Designing a minibinder against a bacterial hemerythrin-like protein

A phenylalanine in a loop between helices is the landmark of this site on the target, a bacterial hemerythrin-like domain-containing protein. The binder is a 66-residue miniprotein with two helices. All structures and binding outcomes here come from computed models of the complex, and none has been measured.

Target sequence: MRRNNLMPLLDWSDNYSVGVTEIDAHHRKLFRMLNKLHDAMRAGNAKILIGSIVEELFDYAKYHFQKEESLMEKIEYSELEEHREAHKKFIASVEEYKALADKGMEAFLSTGISSFLTEWLKSHIGVMDKKYQKDMNAAGIR

Starting binder sequence: SSLERELERLERRQDELEDEMARLMDELSSGSGDAEKIKDEYQKLQDEGLEVLKEARKVADEIEAQ

This is the structural model for those sequences.
């Protein structure tokens, strides 16, 4: 048994797949960002790294949401506006974290961001996004 | 000031939460406990961390407004 193996609290599995290869790759990267945060917390480095982690999350989430919404728009997905609202709220939350980091509040961010991102990955990616798989695949998006 | 003392108290609480979360992550990796119970305890600490952040932001905004 490897003693100091860093087991992630929330790990990617095929159950999170939405059946669209490019989007699955984006989602995997979001899981890696959460695990990077947890590794930093475990090592006692969260205060030092949190600013860069939040900045990376902000940029990547915007990129990911633009692509995801574009695909939903292309297929006229019936729940597109619900997704846009959820994405808008996520970005606003990350903007607040980024602003707090810029103001010197790094000491307070790790546990709240961990909670926020864990819950979002489970509920949005693990439940809400899975609903579009059938529509995407029916339109030839894989 | 009283606001500064409140922020200091919140920072100490945040440090305590991070220490406990690190301990739970080590316990999970060792395989020595009930993994689901450990994950449940971790989730509770995550949620409390979100509340500490919300309070710290409010206090910091009040300090800035002085």
């Amino acid at each position: 048994m490897r003693r100091n193996n860093l087991m992630p609290l929330l790990d990617w599995s095929d159950n999170y797949s939405v059946g669209v290869t490019e989007i699955d790759a984006h989602h995997r990267k979001l899981f890696r960002m959460l695990n990077k945060l947890h590794d930093a917390m475990r090592a006692g480095n969260a205060k030092i790294l949190i600013g860069s982690i939040v900045e990376e999350l902000f940029d990547y989430a915007k990129y990911h949401f633009q692509k995801e919404e574009s695909l939903m728009e292309k297929i006229e997905y019936s729940e597109l506006e619900e997704h846009r609202e959820a994405h808008k709220k996520f970005i606003a939350s990350v903007e607040e974290y980024k602003a707090l980091a810029d103001k010197g509040m790094e000491a307070f961010l790790s546990t709240g961001i961990s909670s926020f991102l864990t819950e979002w990955l489970k509920s949005h990616i693990g439940v809400m996004d899975k609903k579009y798989q059938k529509d995407m695949n029916a339109a030839g998006i894989r | 000031s009283s606001l500064e003392r409140e922020l200091e108290r919140l920072e100490r609480r945040q440090d305590e939460l991070e220490d406990e979360m690190a301990r739970l992550m080590d316990e999970l990796s060792s395989g020595s406990g009930d993994a689901e119970k450990i994950k449940d305890e971790y989730q509770k600490l995550q949620d409390e961390g979100l509340e500490v952040l919300k309070e710290a932001r409010k206090v910091a905004d009040e300090i800035e407004a002085q």

That phenylalanine is the target's F108. At the start it is surrounded by L7, L10, E11 and Q14 from the binder's first helix and V52, L53 and A56 from its second. Substitutions are always in the binder, and each mutant is made from and compared with the current lead, initially the starting design.

Does Q14->S/S29->K/Y42->W help or harm binding? It harms predicted binding severely. In the lead, Q14 rests on the target's F108 and hydrogen-bonds to its T111, S29 hydrogen-bonds to the target's R42, and Y42 touches the target's L9. The mutant has no reliable placement, and the loss cannot be assigned to any one substitution.

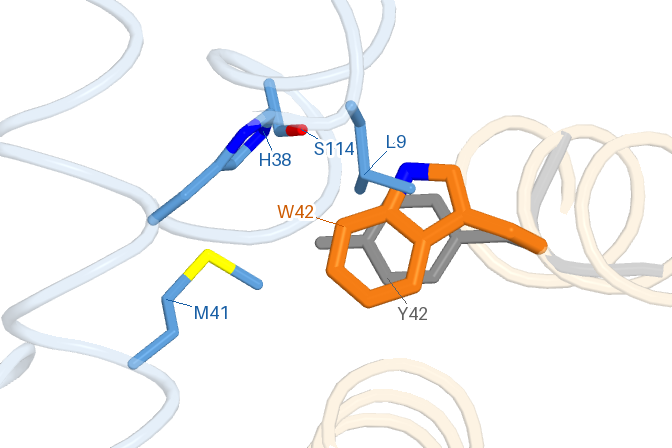
Y42->W laid onto the lead's pose near target L9, H38, M41 and S114, with the old side chain gray, the new one orange and target residues blue. Dashes in these pictures mark polar contacts in a single prediction; some don't hold up in repeat predictions, and the text doesn't count them.

How does Q14->Y compare with the current lead in affinity? It is predicted to fall far short. Tyrosine replaces the flexible amide beside the target's F108 and T111 with a rigid ring and a hydroxyl. No trustworthy complex emerges, so there are no new contacts to explain the drop.

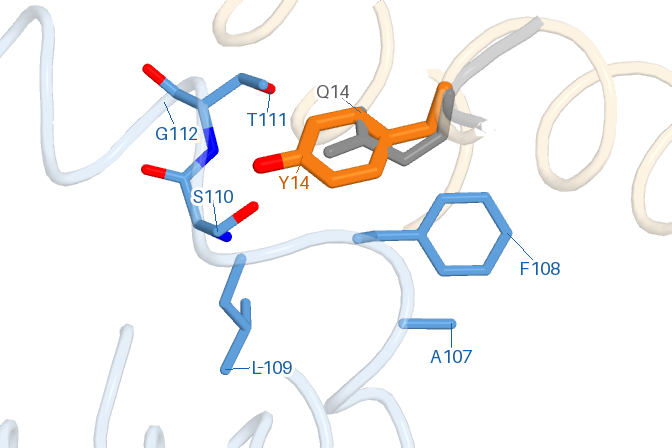
Q14->Y laid onto the lead's pose beside target residues A107 to G112.

Does A56->E compromise binding? Yes, badly, in the prediction. The methyl group of A56, on the second helix, lies against the target's F108, and the mutant finds no convincing pose. A longer, charged side chain probably suits this close nonpolar contact poorly.

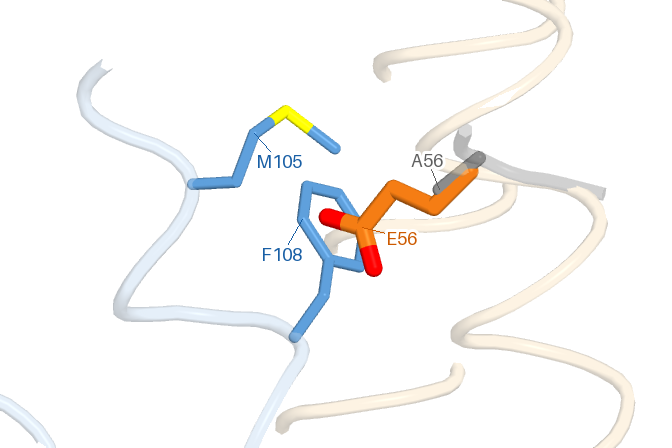
A56->E laid onto the lead's pose near target M105 and F108.

With D26->Q/Q46->F/L50->A, would the binder hold on more firmly? No, less firmly, the model suggests. Neutral Q26 gives up the salt bridge to the target's R42 and only grazes it. F46 still touches the target's S115 but cannot hydrogen-bond to its S114, and A50 no longer reaches its G112. The binder's S29, Y42 and R57 also lose contacts, so the cost may be spread widely.

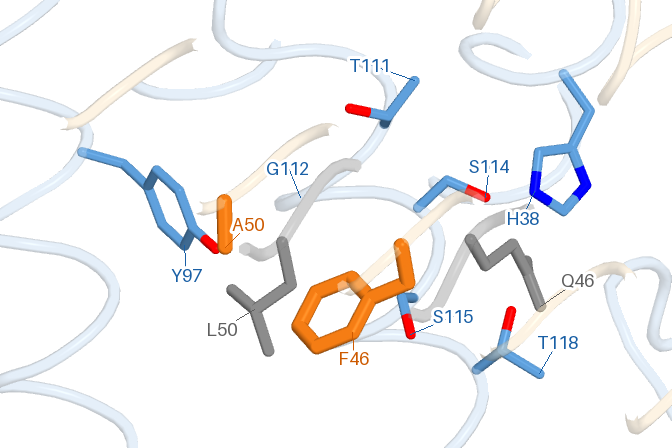
Q46->F/L50->A among target residues including T111, G112, S114 and S115.

Is A56->L a help or a hindrance? A hindrance to predicted binding. Leucine touches the target's L100 as well as F108, but the binder sits in a different pose. Since even a nonpolar replacement costs something, limited room seems to matter here.

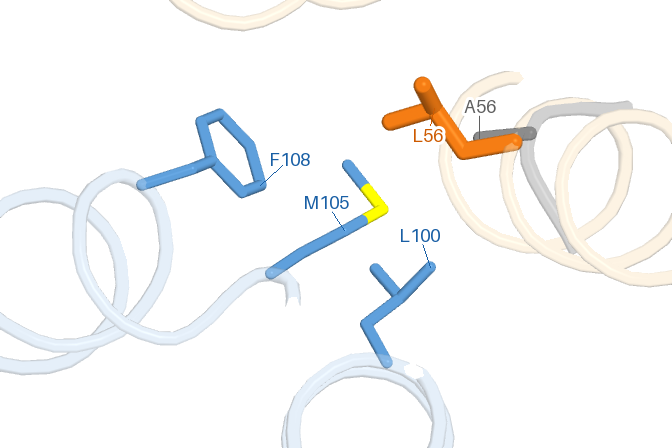
A56->L near target L100, M105 and F108, with the old binder laid onto the new pose.

How does A56->W measure up to the current lead? Its computed binding is far weaker. With a bulky indole in place of the methyl against the target's F108, the binder has no dependable placement. All the replacements tried are larger than alanine and all fare worse, which suggests that the helix needs to lie close to that ring.

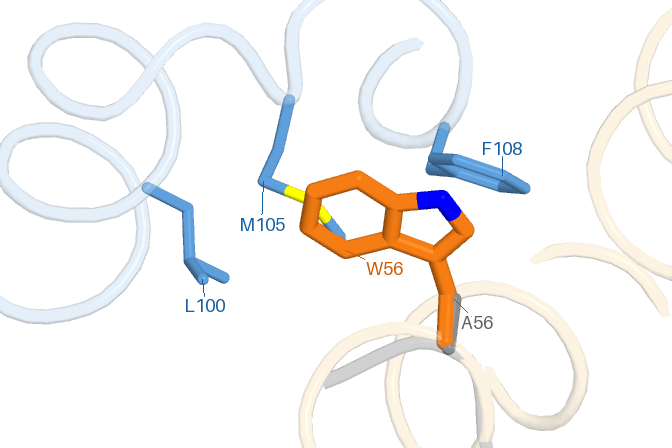
A56->W laid onto the lead's pose near target L100, M105 and F108.

Does M21->E weaken binding? No, it is a predicted improvement and becomes the current lead. On the first helix, M21 lay against the target's M41 and T111, whereas glutamate hydrogen-bonds to T111. A carboxylate plausibly suits this hydroxyl-rich patch better than methionine does. Nearby contacts shift too: the binder's M25 takes over the target's L9 from Y42, and Q46 trades its hydrogen bond to the target's S114 for contact with T111.

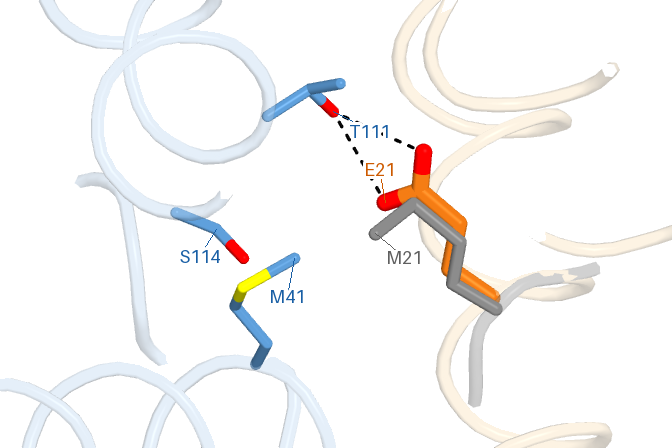
M21->E beside target M41, T111 and S114.

Would A22->M/M25->Y/A60->V give a firmer hold? Yes, the modelled hold is firmer, and all three are carried forward. A22 touched only the target's R42, while M22 also covers its H38 and M41. Y25 keeps contact with the target's P8, L9 and H38, exchanges M41 and R42 for L10, and hydrogen-bonds to H38. V60 rests on the target's K103 and M105, where alanine only brushed M105.

The larger side chains probably fill open space, though none can be credited alone. Meanwhile, the binder's E21 moves its hydrogen bond to the target's S114, and the binder's D15 and S29 lose their polar links.

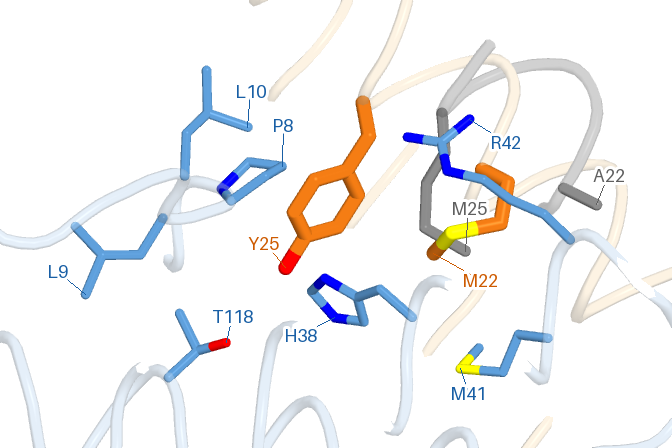
M25->Y/A22->M among target residues including P8, L9, L10, H38, M41 and R42.

Does Q14->Y help or harm this new lead? It does great harm to predicted binding. Here Q14 lies on the target's F108 and hydrogen-bonds to its S110 and T111. The tyrosine mutant yields no reliable pose, leaving the cause unclear.

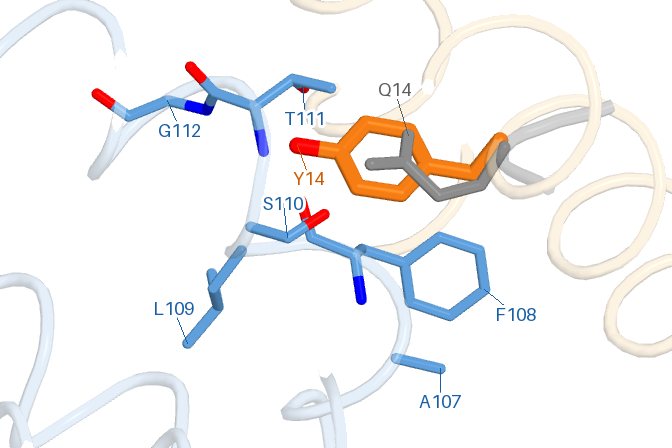
Q14->Y laid onto the current lead's pose near target F108, S110 and T111.

Where does S30->A stand against the current lead? Its predicted affinity is a close match, and the lead is unchanged. Neither serine nor alanine at this first-helix position makes lasting contact with the target, which probably explains why the hydroxyl is dispensable.

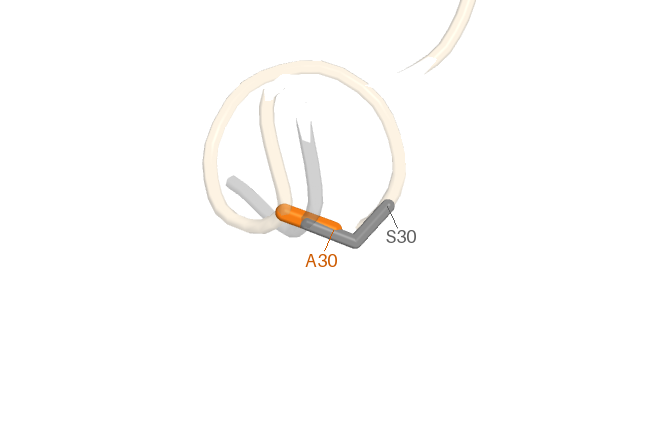
S30->A, with no target residue close enough to be drawn.

Does L7->R/Q14->Y/L50->F compromise binding? Yes, heavily, according to the model. L7 and Q14 both lie against the target's F108, while L50 has no stable contact in this lead. The mutant cannot be placed with confidence. Q14->Y alone already produces such a drop, so this says little about the other two substitutions.

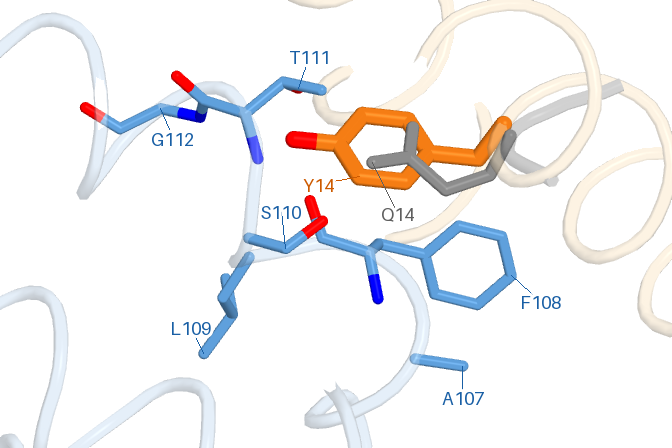
Q14->Y from the triple mutant, laid onto the lead's pose beside target A107 to G112.

Would the binder grip more tightly with K39->Y? No, the predicted grip is about the same, and the substitution is not kept. On the second helix, K39 touches the target's M7, and tyrosine touches its L6 instead. The binder's E36 gains a salt bridge to the target's R2, while other contacts with the target's L6 and P8 disappear. Gains and losses along this N-terminal stretch appear to cancel.

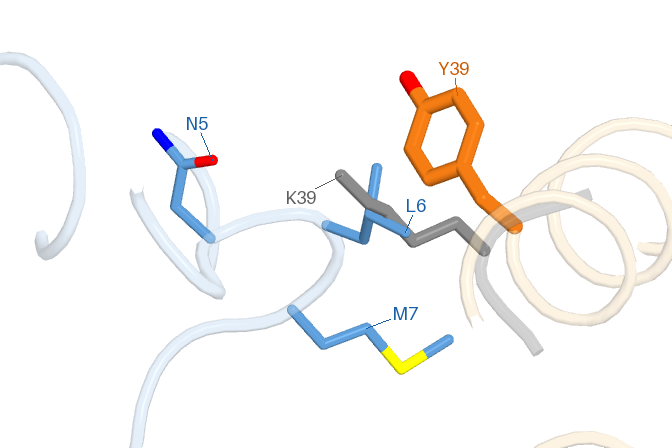
K39->Y beside target N5, L6 and M7.

Does Y25->M/Y42->W/R57->K help or harm? Neither, really, in the prediction, so the lead stands. M25 still touches the target's P8 and H38 but loses L9, L10 and the hydrogen bond. W42 moves from the target's L6 and P8 to its S115. K57 lacks arginine's salt bridge to the target's E96 but lies against its L100 and M105. The lost polar links seem nonessential here, although the substitutions may offset one another.

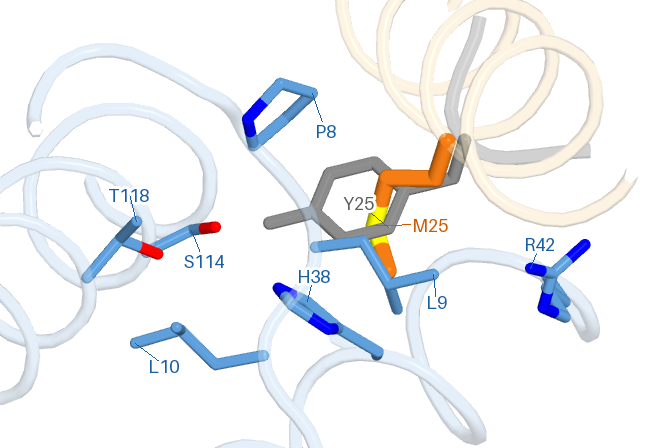
Y25->M among target residues including P8, L9, L10 and H38.

How does D19->Y/D47->N/L53->V compare with the current lead? Its predicted affinity is far lower. In the lead, D19 grazes the target's M41, D47 pairs with its R3, and L53 lightly touches its L100, M105, F108 and L109. Removing a charge or shortening the leucine could matter, but without a credible pose the cause stays open.

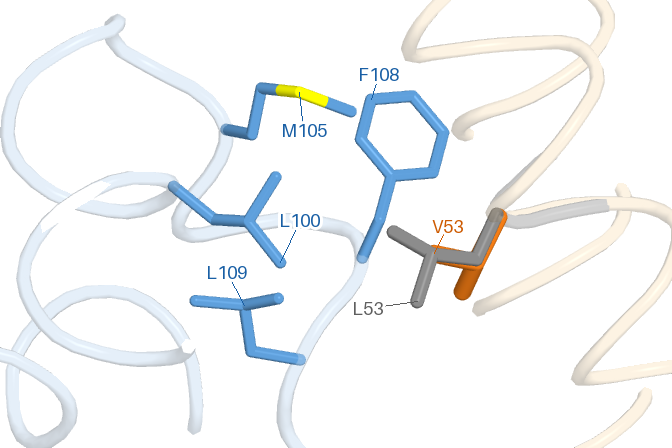
L53->V laid onto the lead's pose near target L100, M105, F108 and L109.

Does Q14->Y/E41->R/R57->E undermine binding? No, it improves predicted binding, and this mutant becomes the current lead. Y14 lies against the target's A107, F108, L109 and T111, with hydrogen bonds to the backbone of F108, S110 and T111 and to the T111 side chain. E57 exchanges arginine's salt bridge with the target's E96 for one with its K103. The binder's position 41 has no steady contact before or after.

Q14->Y alone fares very poorly on the same lead, so its value depends on one or both companions. E57 may help seat the binder so that the ring fits, but no mutant separates its effect from that of the binder's R41.

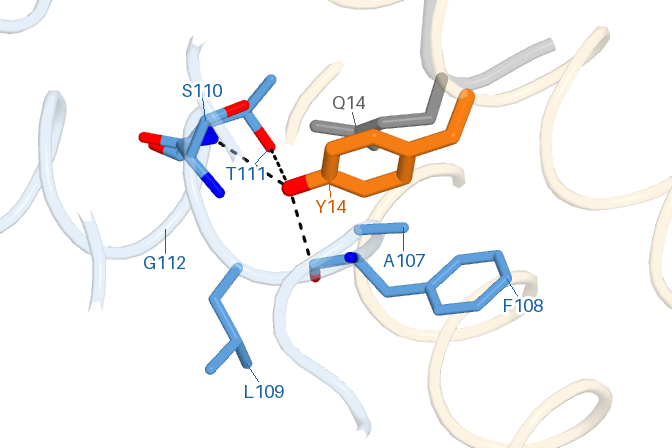
Q14->Y beside target A107, F108, L109, S110, T111 and G112.

With M22->A/Y25->M/S30->A, would the hold be firmer? No, it is predicted to be far weaker, and the pose changes. A22 loses the contacts methionine made with the target's H38, M41 and R42. Y25 had touched the target's M7 and H38 and hydrogen-bonded to its T118, but M25 ends up by its D39, A40 and L49. Position 30 remains out of contact. Since S30->A and a mutant containing Y25->M were tolerated in the previous lead, losing M22 is a plausible but unproven cause.

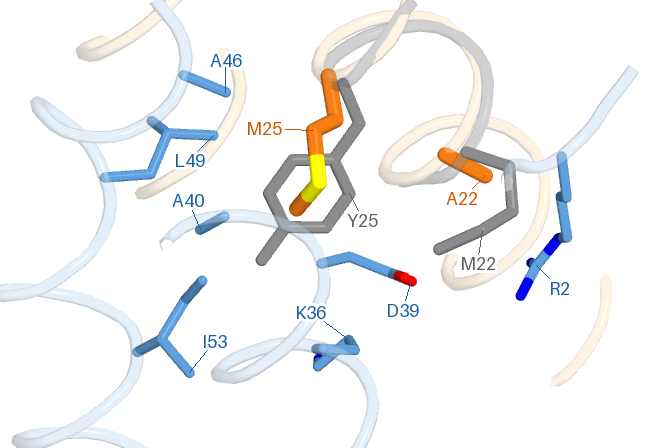
Y25->M/M22->A near target residues including D39, A40 and L49, with the old binder laid onto the new pose.

Does Y25->N/E57->K/D61->S help or hurt? It hurts greatly, by prediction, and no reliable pose is found. Asparagine removes the ring that lay against the target's M7 and H38. The other substitutions remove the acids paired with the target's K103, and K57 could repel that lysine. Either region could account for the decline.

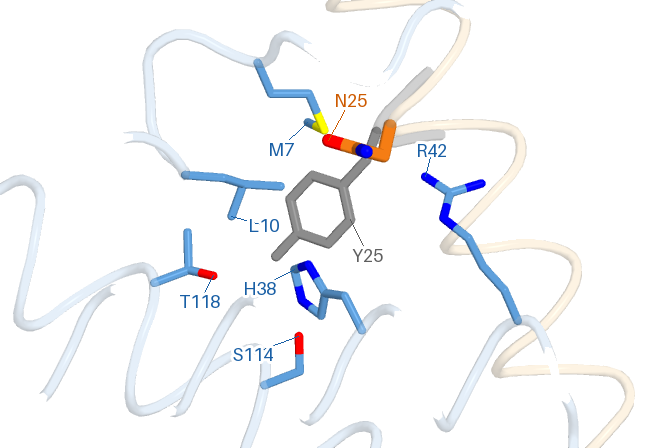
Y25->N laid onto the lead's pose near target residues including M7, H38 and T118.

How does S29->K fare against the current lead? It falls short in predicted affinity. S29, on the first helix, only skims the target's N4, L6 and P8. Lysine gains a hydrogen bond to the backbone of P8 and a salt bridge to the target's D11, while the binder's Y25 loses the target's M7 and gains a hydrogen bond to its S114. The contacts do not clearly explain the decline, and they show that added polar links need not improve a design.

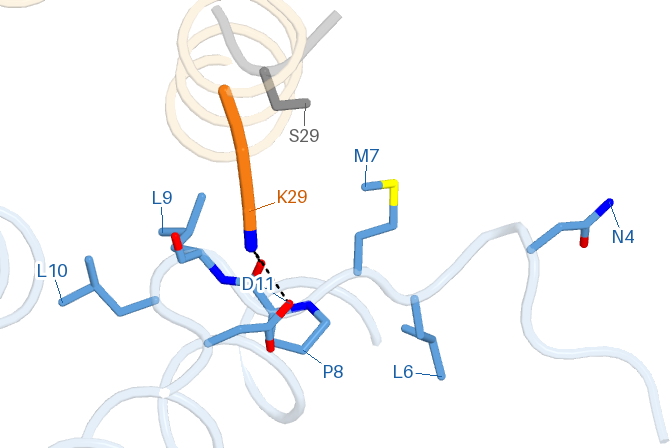
S29->K beside target residues including N4, L6, P8 and D11.

The best design overall carries Q14->Y/M21->E/A22->M/M25->Y/E41->R/R57->E/A60->V. Its predicted binding is far better than that of the starting design, and its interface is modelled with confidence.

Final binder sequence: SSLERELERLERRYDELEDEEMRLYDELSSGSGDAEKIKDRYQKLQDEGLEVLKEAEKVVDEIEAQ

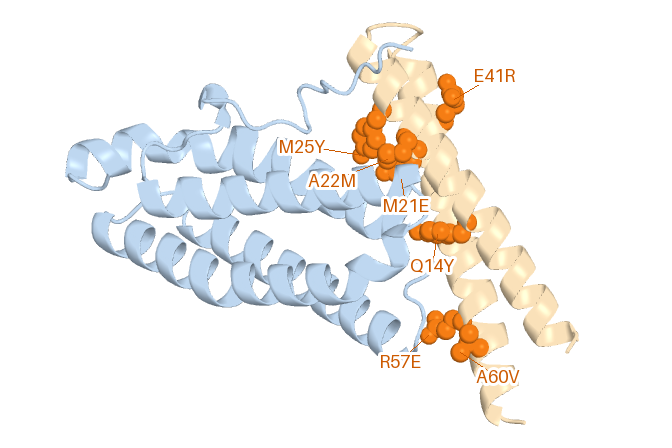
The whole final complex, with the target pale blue, the binder pale orange and side chains that differ from the start shown as orange spheres.

The predictions favor a close, mostly nonpolar enclosure for the target's F108, formed by the binder's L7, L10, E11, V52 and L53, with a small alanine at 56. Tyrosine at 14 adds packing and hydrogen bonds along that loop, but is favored only when accompanied by E41->R/R57->E.

Along the first helix, they favor polar acceptors at 18 and 21 for the target's S110, T111 and S114, with glutamate at 21 the one gain traced to a single substitution. The favored design also has methionine at 22 across the target's H38, M41 and R42, a large side chain such as tyrosine at 25 by H38, and aspartate at 26 paired with R42. On the second helix, acids at 57 and 61 meet the target's K103, and valine at 60 covers its M105, though these were never tested singly.

The models argue against bulk or charge at the binder's position 56, lysine at 29, and combinations that shrink 22 and 25 together or shrink 25 while removing the acids facing the target's K103. The changes tried at the binder's positions 30 and 39 offer no predicted gain.